Mutating a nanobody against a gammaproteobacterial helix-turn-helix protein

The target is a helix-turn-helix protein from Gammaproteobacteria, or possibly one domain of it: MNNRVQFIEADGRRAFAVVPIDLWDQLSALAEELDDAALYRDAKAADDGVRIPGAVAFAIAAGTHPVKAWREYRGLTQDALIERVGISKPFLSQIETGKRRFGAATLRALADALGVTADDLL

The starting binder is a nanobody, numbered sequentially along its chain: EVQLVESGGGVVQPGGSLRLSCVASRITVRDNLMAWYRQTPGNQRDWLATIADGDPLQYADSVKGRFTVSRDNAKNTVYLQMNSLRPEDTALYYCRDNYRGYWGQGTLVTVSS

This is the structural model for those sequences.
Amino acid sequence: MNNRVQFIEADGRRAFAVVPIDLWDQLSALAEELDDAALYRDAKAADDGVRIPGAVAFAIAAGTHPVKAWREYRGLTQDALIERVGISKPFLSQIETGKRRFGAATLRALADALGVTADDLL
Amino acid sequence: EVQLVESGGGVVQPGGSLRLSCVASRITVRDNLMAWYRQTPGNQRDWLATIADGDPLQYADSVKGRFTVSRDNAKNTVYLQMNSLRPEDTALYYCRDNYRGYWGQGTLVTVSS
């Protein structure tokens, strides 16, 4: 692997990267082989700079549980989310009303299904 | 790469019992949400049961009271104990890591007289 990547600066910050063509071809080929949904989730999970949409932030500030706020923002019903995550509807309802805590594994599964990080749901 | 290997399927009479096993590699079953699904030809996979630390055991209404999910952390294995089997339980049964979406290859259960 050749790591000779050069940068072009504009306004005192890196604006462009110059990569060897063989590295570019490798990255492009890998990107084309990934599932769009999996690539989207992986990119969001890896980008700690993911910003909370205003609608979600306002809902949480108004007292909506983060799981419910994100589920509704994504346009998902409880029925759609429970099948994806593998939990019962009563359990999800208790989570969303704040009446029940849930474990780390369930937190990660909810975050994955909603396309967010675990921290976004705490 | 995560691998999940299901076993224990077979042919059984109505009212009979089977225990399915799912041996995991490259993940720890204790640390992950592990679930069982089943699929009949031409249909979507249906969620059946889930085991995850810190949560109560979860079951679909269609199997509650008849199926029990459990695990053995030392063997890194998840189990599905199936009792009072019915012909409609005939399906390909899958183990899944519901965080990353990994599936096993499935084990066939046939319930017939």

The site includes target residues Glu83 to Phe91 and Arg100 to Asp112, both mixing helix and loop. The binder's CDR2 lies against target Phe91, while framework and CDR3 residues hydrogen-bond to the target backbone between Glu83 and Gly86. All structures and outcomes here are model predictions, untested by experiment. Each candidate mutates the reference, meaning the best binder so far, and is compared with it.

Asp55 in CDR2 rests against target Phe91 and Phe102 and hydrogen-bonds to target Thr106 and the Gly103 backbone. What happens to binding with Asp55 to Pro?

Predicted binding decreases, and the candidate cannot be placed reliably on the target. Proline lacks aspartate's hydrogen-bonding oxygens and constrains the loop, either of which could be responsible.

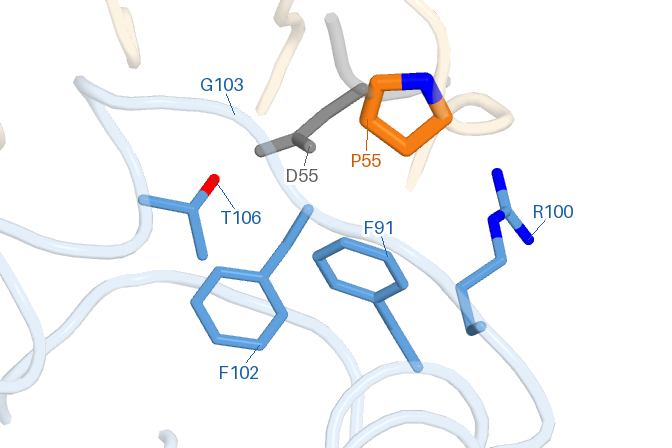
Asp55 to Pro, with the old side chain gray, the new one orange and target Phe91, Arg100, Phe102, Gly103 and Thr106 blue. Each close-up shows one of several predicted models, with close polar atoms joined by dashes; the text counts only contacts that most of the models share.

Framework Thr50 hydrogen-bonds to the backbone of target Gly86. Suppose Thr50 to Ser is introduced: how would binding respond?

It would likely improve greatly, and this candidate becomes the reference. Serine keeps the bond, while binder Asp55 loses contact with target Phe102. The contacts do not explain the gain, though shedding a methyl group may ease the fit against the target backbone.

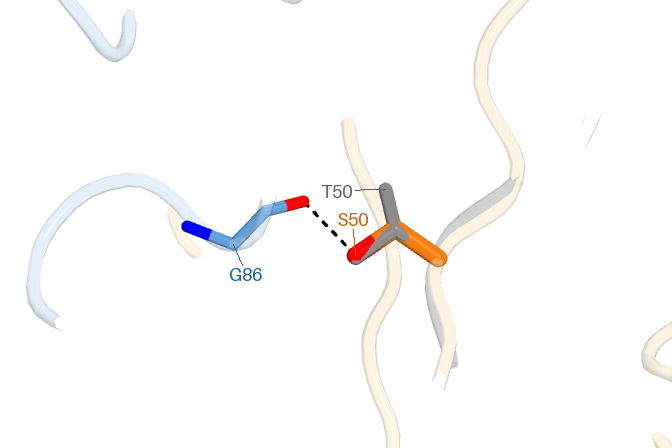
Thr50 to Ser, beside target Gly86.

Asp31 in CDR1 hydrogen-bonds through its backbone to target Arg108. Does Asp31 to Trp give the target a stronger partner than the reference?

No, a weaker one is predicted. The backbone bond survives, but binder Trp47 loses its bond to target Gly86, and binder Asn98 its packing against target Val85. Removing a negative charge near an arginine may also cost something.

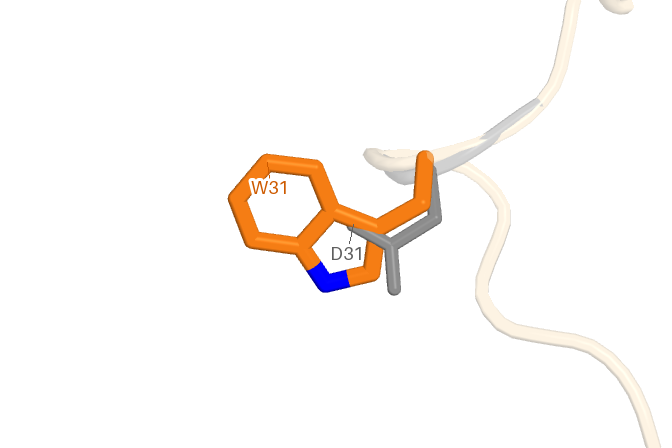
Asp31 to Trp, with the old binder overlaid on the new pose and no target residue near enough to draw.

Leu33 in CDR1 sits against target Ala105 and Thr106. Might Leu33 to Phe be expected to bind more poorly?

Yes, far poorer binding is expected. The ring keeps both contacts and also reaches target Val85, Gly86, Ile87 and Ala109, while binder Asn98 stops packing against Val85. The added contacts may reflect crowding more than a good fit.

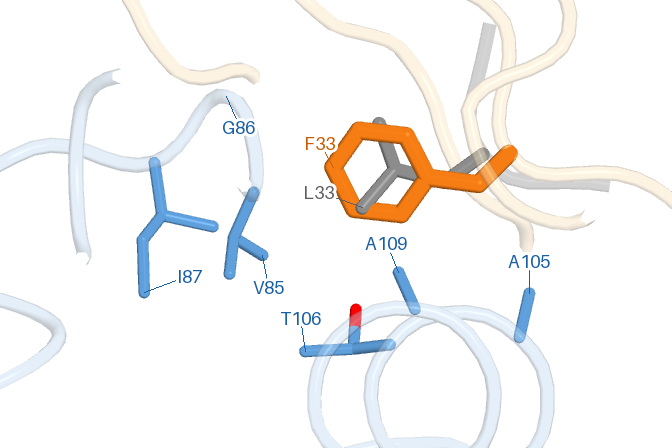
Leu33 to Phe, among target Val85, Gly86, Ile87, Ala105, Thr106 and Ala109.

Binder Pro56 leans on target Phe91, and binder Asp31 has its backbone bond to target Arg108. What happens when Asp31 to Gln and Pro56 to Met come together?

Computed binding drops sharply, with no dependable pose. Proline's rigidity may help shape CDR2, but the two effects cannot be separated.

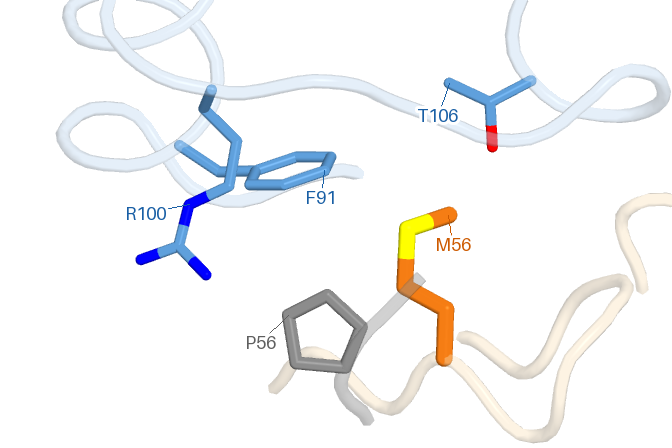
Pro56 to Met, overlaid on the earlier pose near target Phe91, Arg100 and Thr106.

Gln58 in CDR2 touches target Ile87 and Phe91 and hydrogen-bonds to both backbone and side chain of target Ser88. Asn98 in CDR3 lies against target Val85 and bonds to its backbone. Suppose Gln58 to Asn and Asn98 to Asp are combined: what follows?

Binding would probably weaken greatly, and no trustworthy pose emerges. Asparagine shortens the reach at 58, and aspartate cannot donate a hydrogen bond at 98; either may matter.

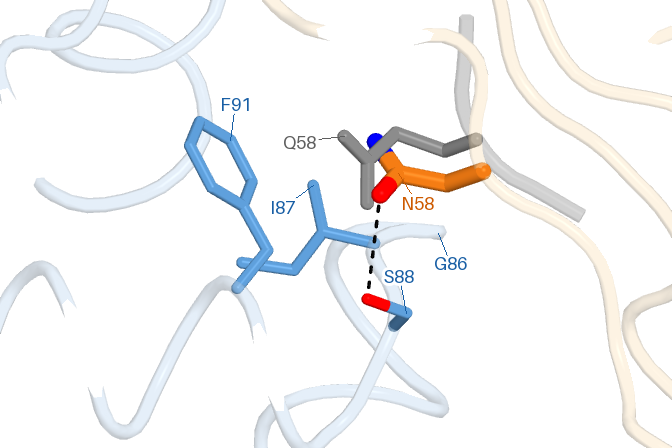
Gln58 to Asn, beside target Gly86, Ile87, Ser88 and Phe91.

Arg96 in CDR3 hydrogen-bonds to the backbone of target Arg84. Would Arg96 to Leu make a stronger partner?

No, it is modelled as weaker. Leucine makes no lasting target contact, binder Leu33 leaves target Ala105, and binder Trp47 loses a backbone bond to target Glu83. A long polar side chain may help seat this edge of the interface.

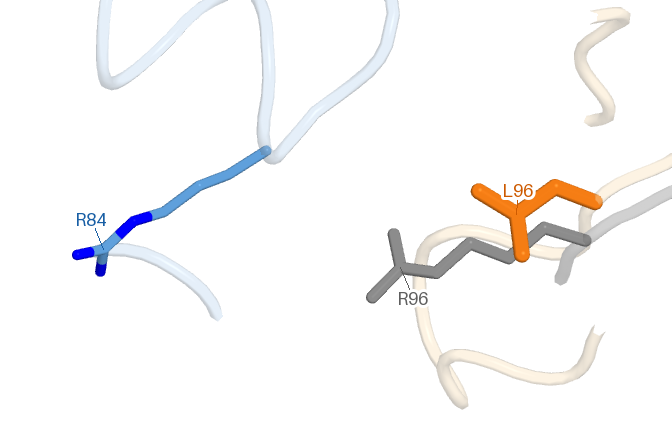
Arg96 to Leu, near target Arg84.

Binder Leu33 meets target Ala105 and Thr106, while binder Asp55 engages target Phe91, Gly103 and Thr106. Might Leu33 to Pro with Asp55 to Asn bind less well?

Yes, much poorer binding is expected, and the binder's placement is uncertain. Proline could distort the end of CDR1 and asparagine removes a charge, but neither is tested alone.

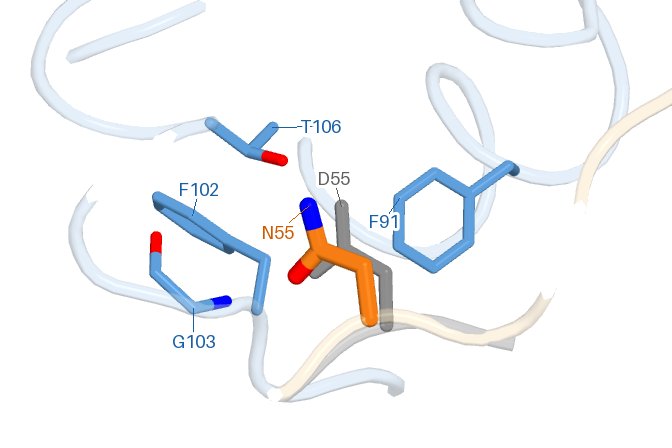
Asp55 to Asn, overlaid on the earlier pose beside target Phe91, Phe102, Gly103 and Thr106.

Asp53 in CDR2 only grazes target Gly103 and Ala104. What does Asp53 to His do to binding?

Predicted binding stays about the same, and the reference stands. Histidine finds no steady partner, and contacts elsewhere are both gained and lost, with binder Leu33 shifting from target Ala105 to Ala109. Position 53 seems peripheral.

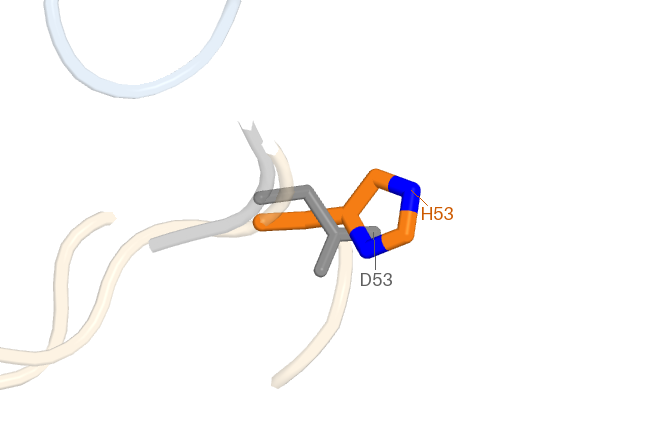
Asp53 to His, with no target residue close enough to show.

Binder Gln58 bonds to target Ser88, and binder Asn98 to target Val85. Supposing Gln58 to Trp and Asn98 to Met are introduced, how would binding change?

It would probably be far weaker, and no reliable pose is found. Both amides give way to larger, more hydrophobic groups, so lost hydrogen bonds or crowding at either position could contribute.

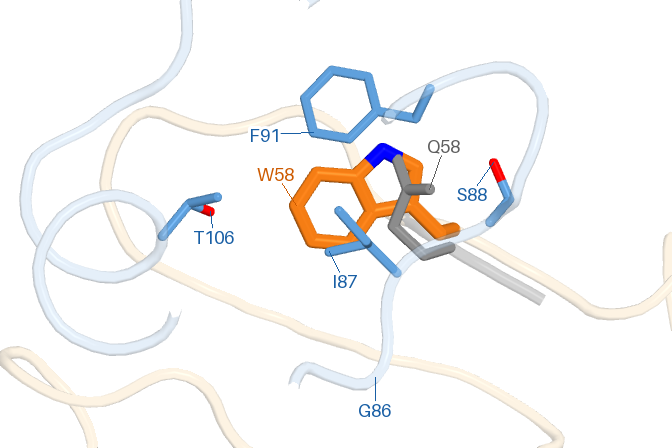
Gln58 to Trp, among target Gly86, Ile87, Ser88, Phe91 and Thr106.

Arg96 to Gln puts a neutral amide where the binder bonds to the backbone of target Arg84. Does the target gain a stronger partner?

No, the prediction is a weaker one. Glutamine holds no steady target contact, and binder Asp46 moves away from the like-charged target Glu83 without rescuing the result. Polarity alone seems insufficient at 96, where reach or charge may count.

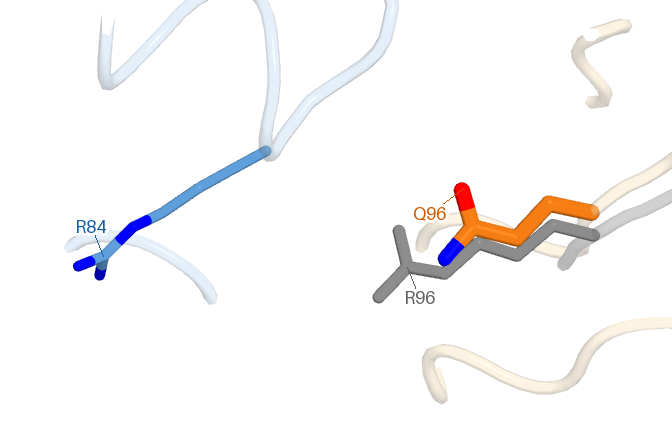
Arg96 to Gln, near target Arg84.

Binder Asp55 bonds to target Gly103 and Thr106, and binder Arg96 to target Arg84. Should Asp55 to Arg with Arg96 to Lys bind more poorly?

Yes, far poorer binding is expected, without a convincing pose. Arginine at 55 brings bulk and positive charge toward an arginine-bearing target loop, a plausible penalty, though the shorter lysine may share the blame.

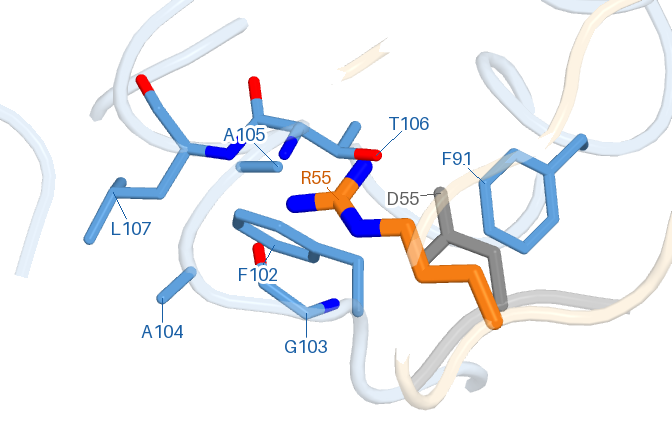
Asp55 to Arg, overlaid on the earlier pose near target Phe91 and Phe102 through Leu107.

Gly54 in CDR2 brushes target Arg101, Phe102 and Gly103. What happens to binding after Gly54 to Arg?

Computed binding holds roughly level, so the reference stays. The arginine has no stable target contact. Binder Asp53 gains bonds to the backbone of target Ala104 and Ala105, perhaps offsetting losses that include the bond from binder Arg96 to target Arg84.

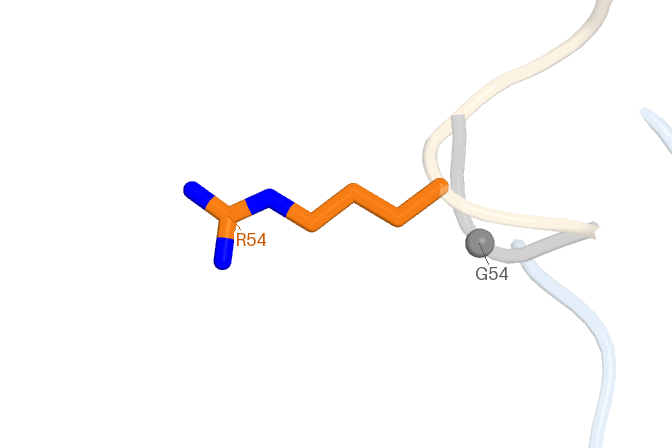
Gly54 to Arg, with the old binder overlaid on the new pose and no target residue within drawing range.

Binder Leu33 contacts target Ala105 and Thr106, and binder Gln58 contacts target Ile87, Ser88 and Phe91. Suppose both are shortened, Leu33 to Val and Gln58 to Asn: what then?

Binding would probably weaken a great deal. Yet both residues keep their partners, including the hydrogen bonds to target Ser88, so the contacts leave this loss unexplained.

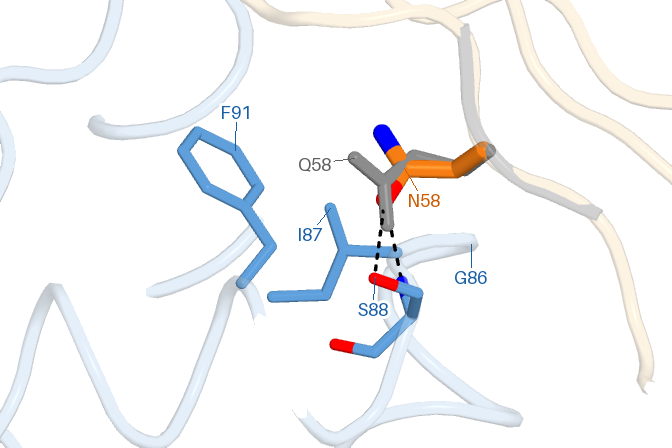
Gln58 to Asn, with the old binder overlaid on the new pose, beside target Gly86, Ile87, Ser88 and Phe91.

Leu57 in CDR2 has no consistent target contact, while Tyr99 in CDR3 lies against target Arg108 and Asp112. Does Leu57 to Pro with Tyr99 to Gly yield a stronger partner?

Yes, a stronger one is predicted, and both mutations join Ser50 in the new reference. Pro57 stays off the target, and Gly99 merely skims target Ala109 and Asp112. Among other shifts, binder Asp55 regains target Phe102 and binder Leu33 trades target Ala105 for Ala109. Proline may stiffen CDR2, or glycine may let CDR3 settle, but neither can be credited alone.

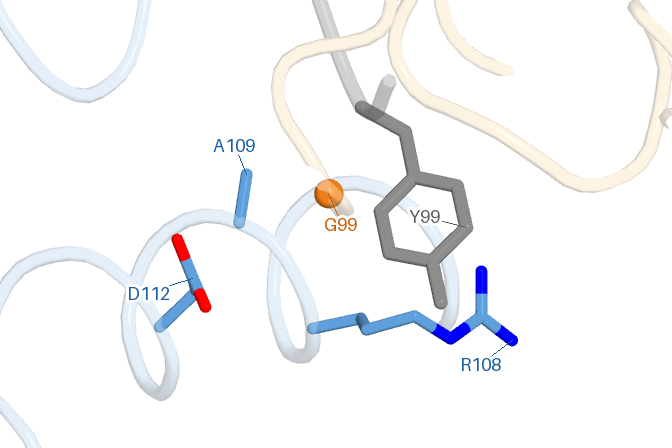
Tyr99 to Gly, near target Arg108, Ala109 and Asp112.

Binder Asp53 now lightly touches target Gly103, and binder Gln58 still bonds to target Ser88. Might Asp53 to Asn with Gln58 to Phe bind more poorly?

Yes, poorer binding is expected. Asn53 only grazes target Ala105. Phe58 keeps contact with target Ile87 and Phe91 but loses the Ser88 bonds, and binder Pro56 slips off Phe91. The missing bonds are a plausible cause, though the mutations are not separated.

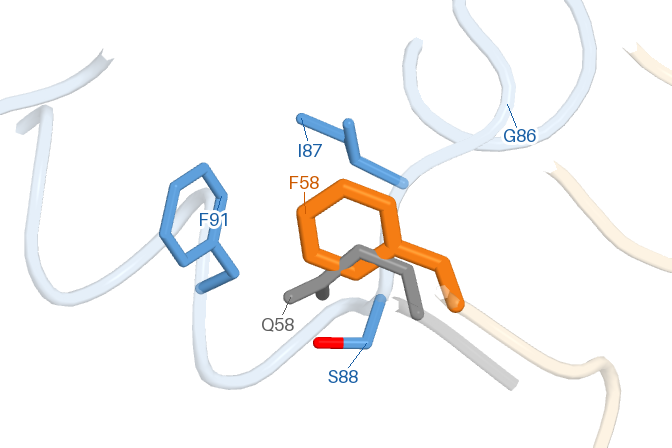
Gln58 to Phe, beside target Gly86, Ile87, Ser88 and Phe91.

Binder Asn98 hydrogen-bonds to the backbone of target Val85. What happens to binding with Asn98 to Gln?

Predicted binding falls steeply. Glutamine keeps that bond and adds one to the backbone of target Arg84, so the contacts do not account for the fall. The longer side chain may fit only under strain.

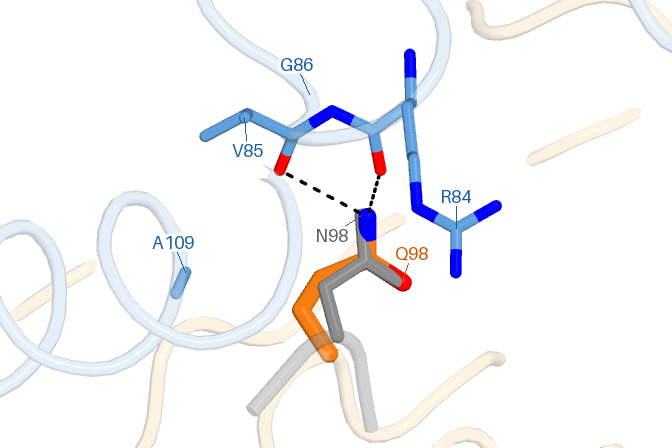
Asn98 to Gln, among target Arg84, Val85, Gly86 and Ala109.

Binder Leu33 now rests on target Thr106 and Ala109. Suppose Leu33 to Asn is introduced: how would binding fare?

It would probably be much weaker. Asparagine touches target Ala105 and Ala109, whose methyl groups offer an amide no hydrogen bonds. Burying a polar group there is likely costly.

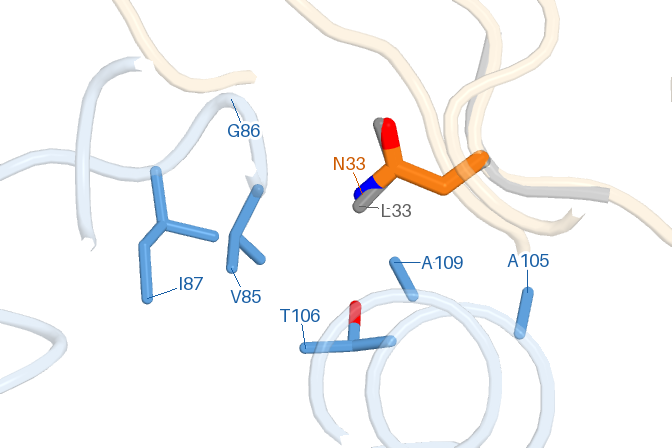
Leu33 to Asn, among target Val85, Gly86, Ile87, Ala105, Thr106 and Ala109.

The best design overall carries Thr50 to Ser, Leu57 to Pro and Tyr99 to Gly. It is predicted to bind far better than the start, with moderate confidence in the modelled interface.

Its sequence is: EVQLVESGGGVVQPGGSLRLSCVASRITVRDNLMAWYRQTPGNQRDWLASIADGDPPQYADSVKGRFTVSRDNAKNTVYLQMNSLRPEDTALYYCRDNGRGYWGQGTLVTVSS

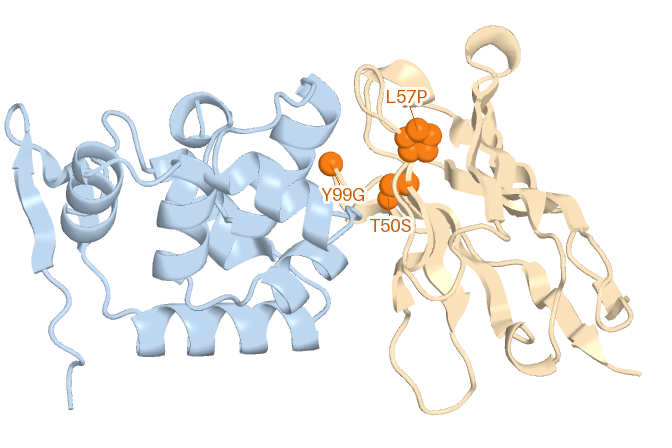
The final complex, with the target pale blue, the binder pale orange and the side chains that differ from the start as orange spheres.

The predictions favor a binder that meets this target's exposed backbone with closely fitted polar side chains: Ser50 at target Gly86, Asn98 at target Val85, Gln58 at target Ser88, and Asp55 at target Gly103 and Thr106. The evidence for Gln58 comes only from paired mutations, as does that for Pro56 against target Phe91. Binder Tyr37 and Trp47 also contact the site but are never varied.

At binder position 33, the predictions favor a medium-sized hydrophobic leucine over an aromatic ring or an amide. They also favor keeping Asp31 and Arg96, although the latter's bond is not evident in the final model, and taking Pro57 and Gly99 as a pair. Positions 53 and 54 each tolerate the single mutation tried. The changes to avoid are proline at 55, bulk at 31 or 33, and a longer side chain at 98, even where they add contacts.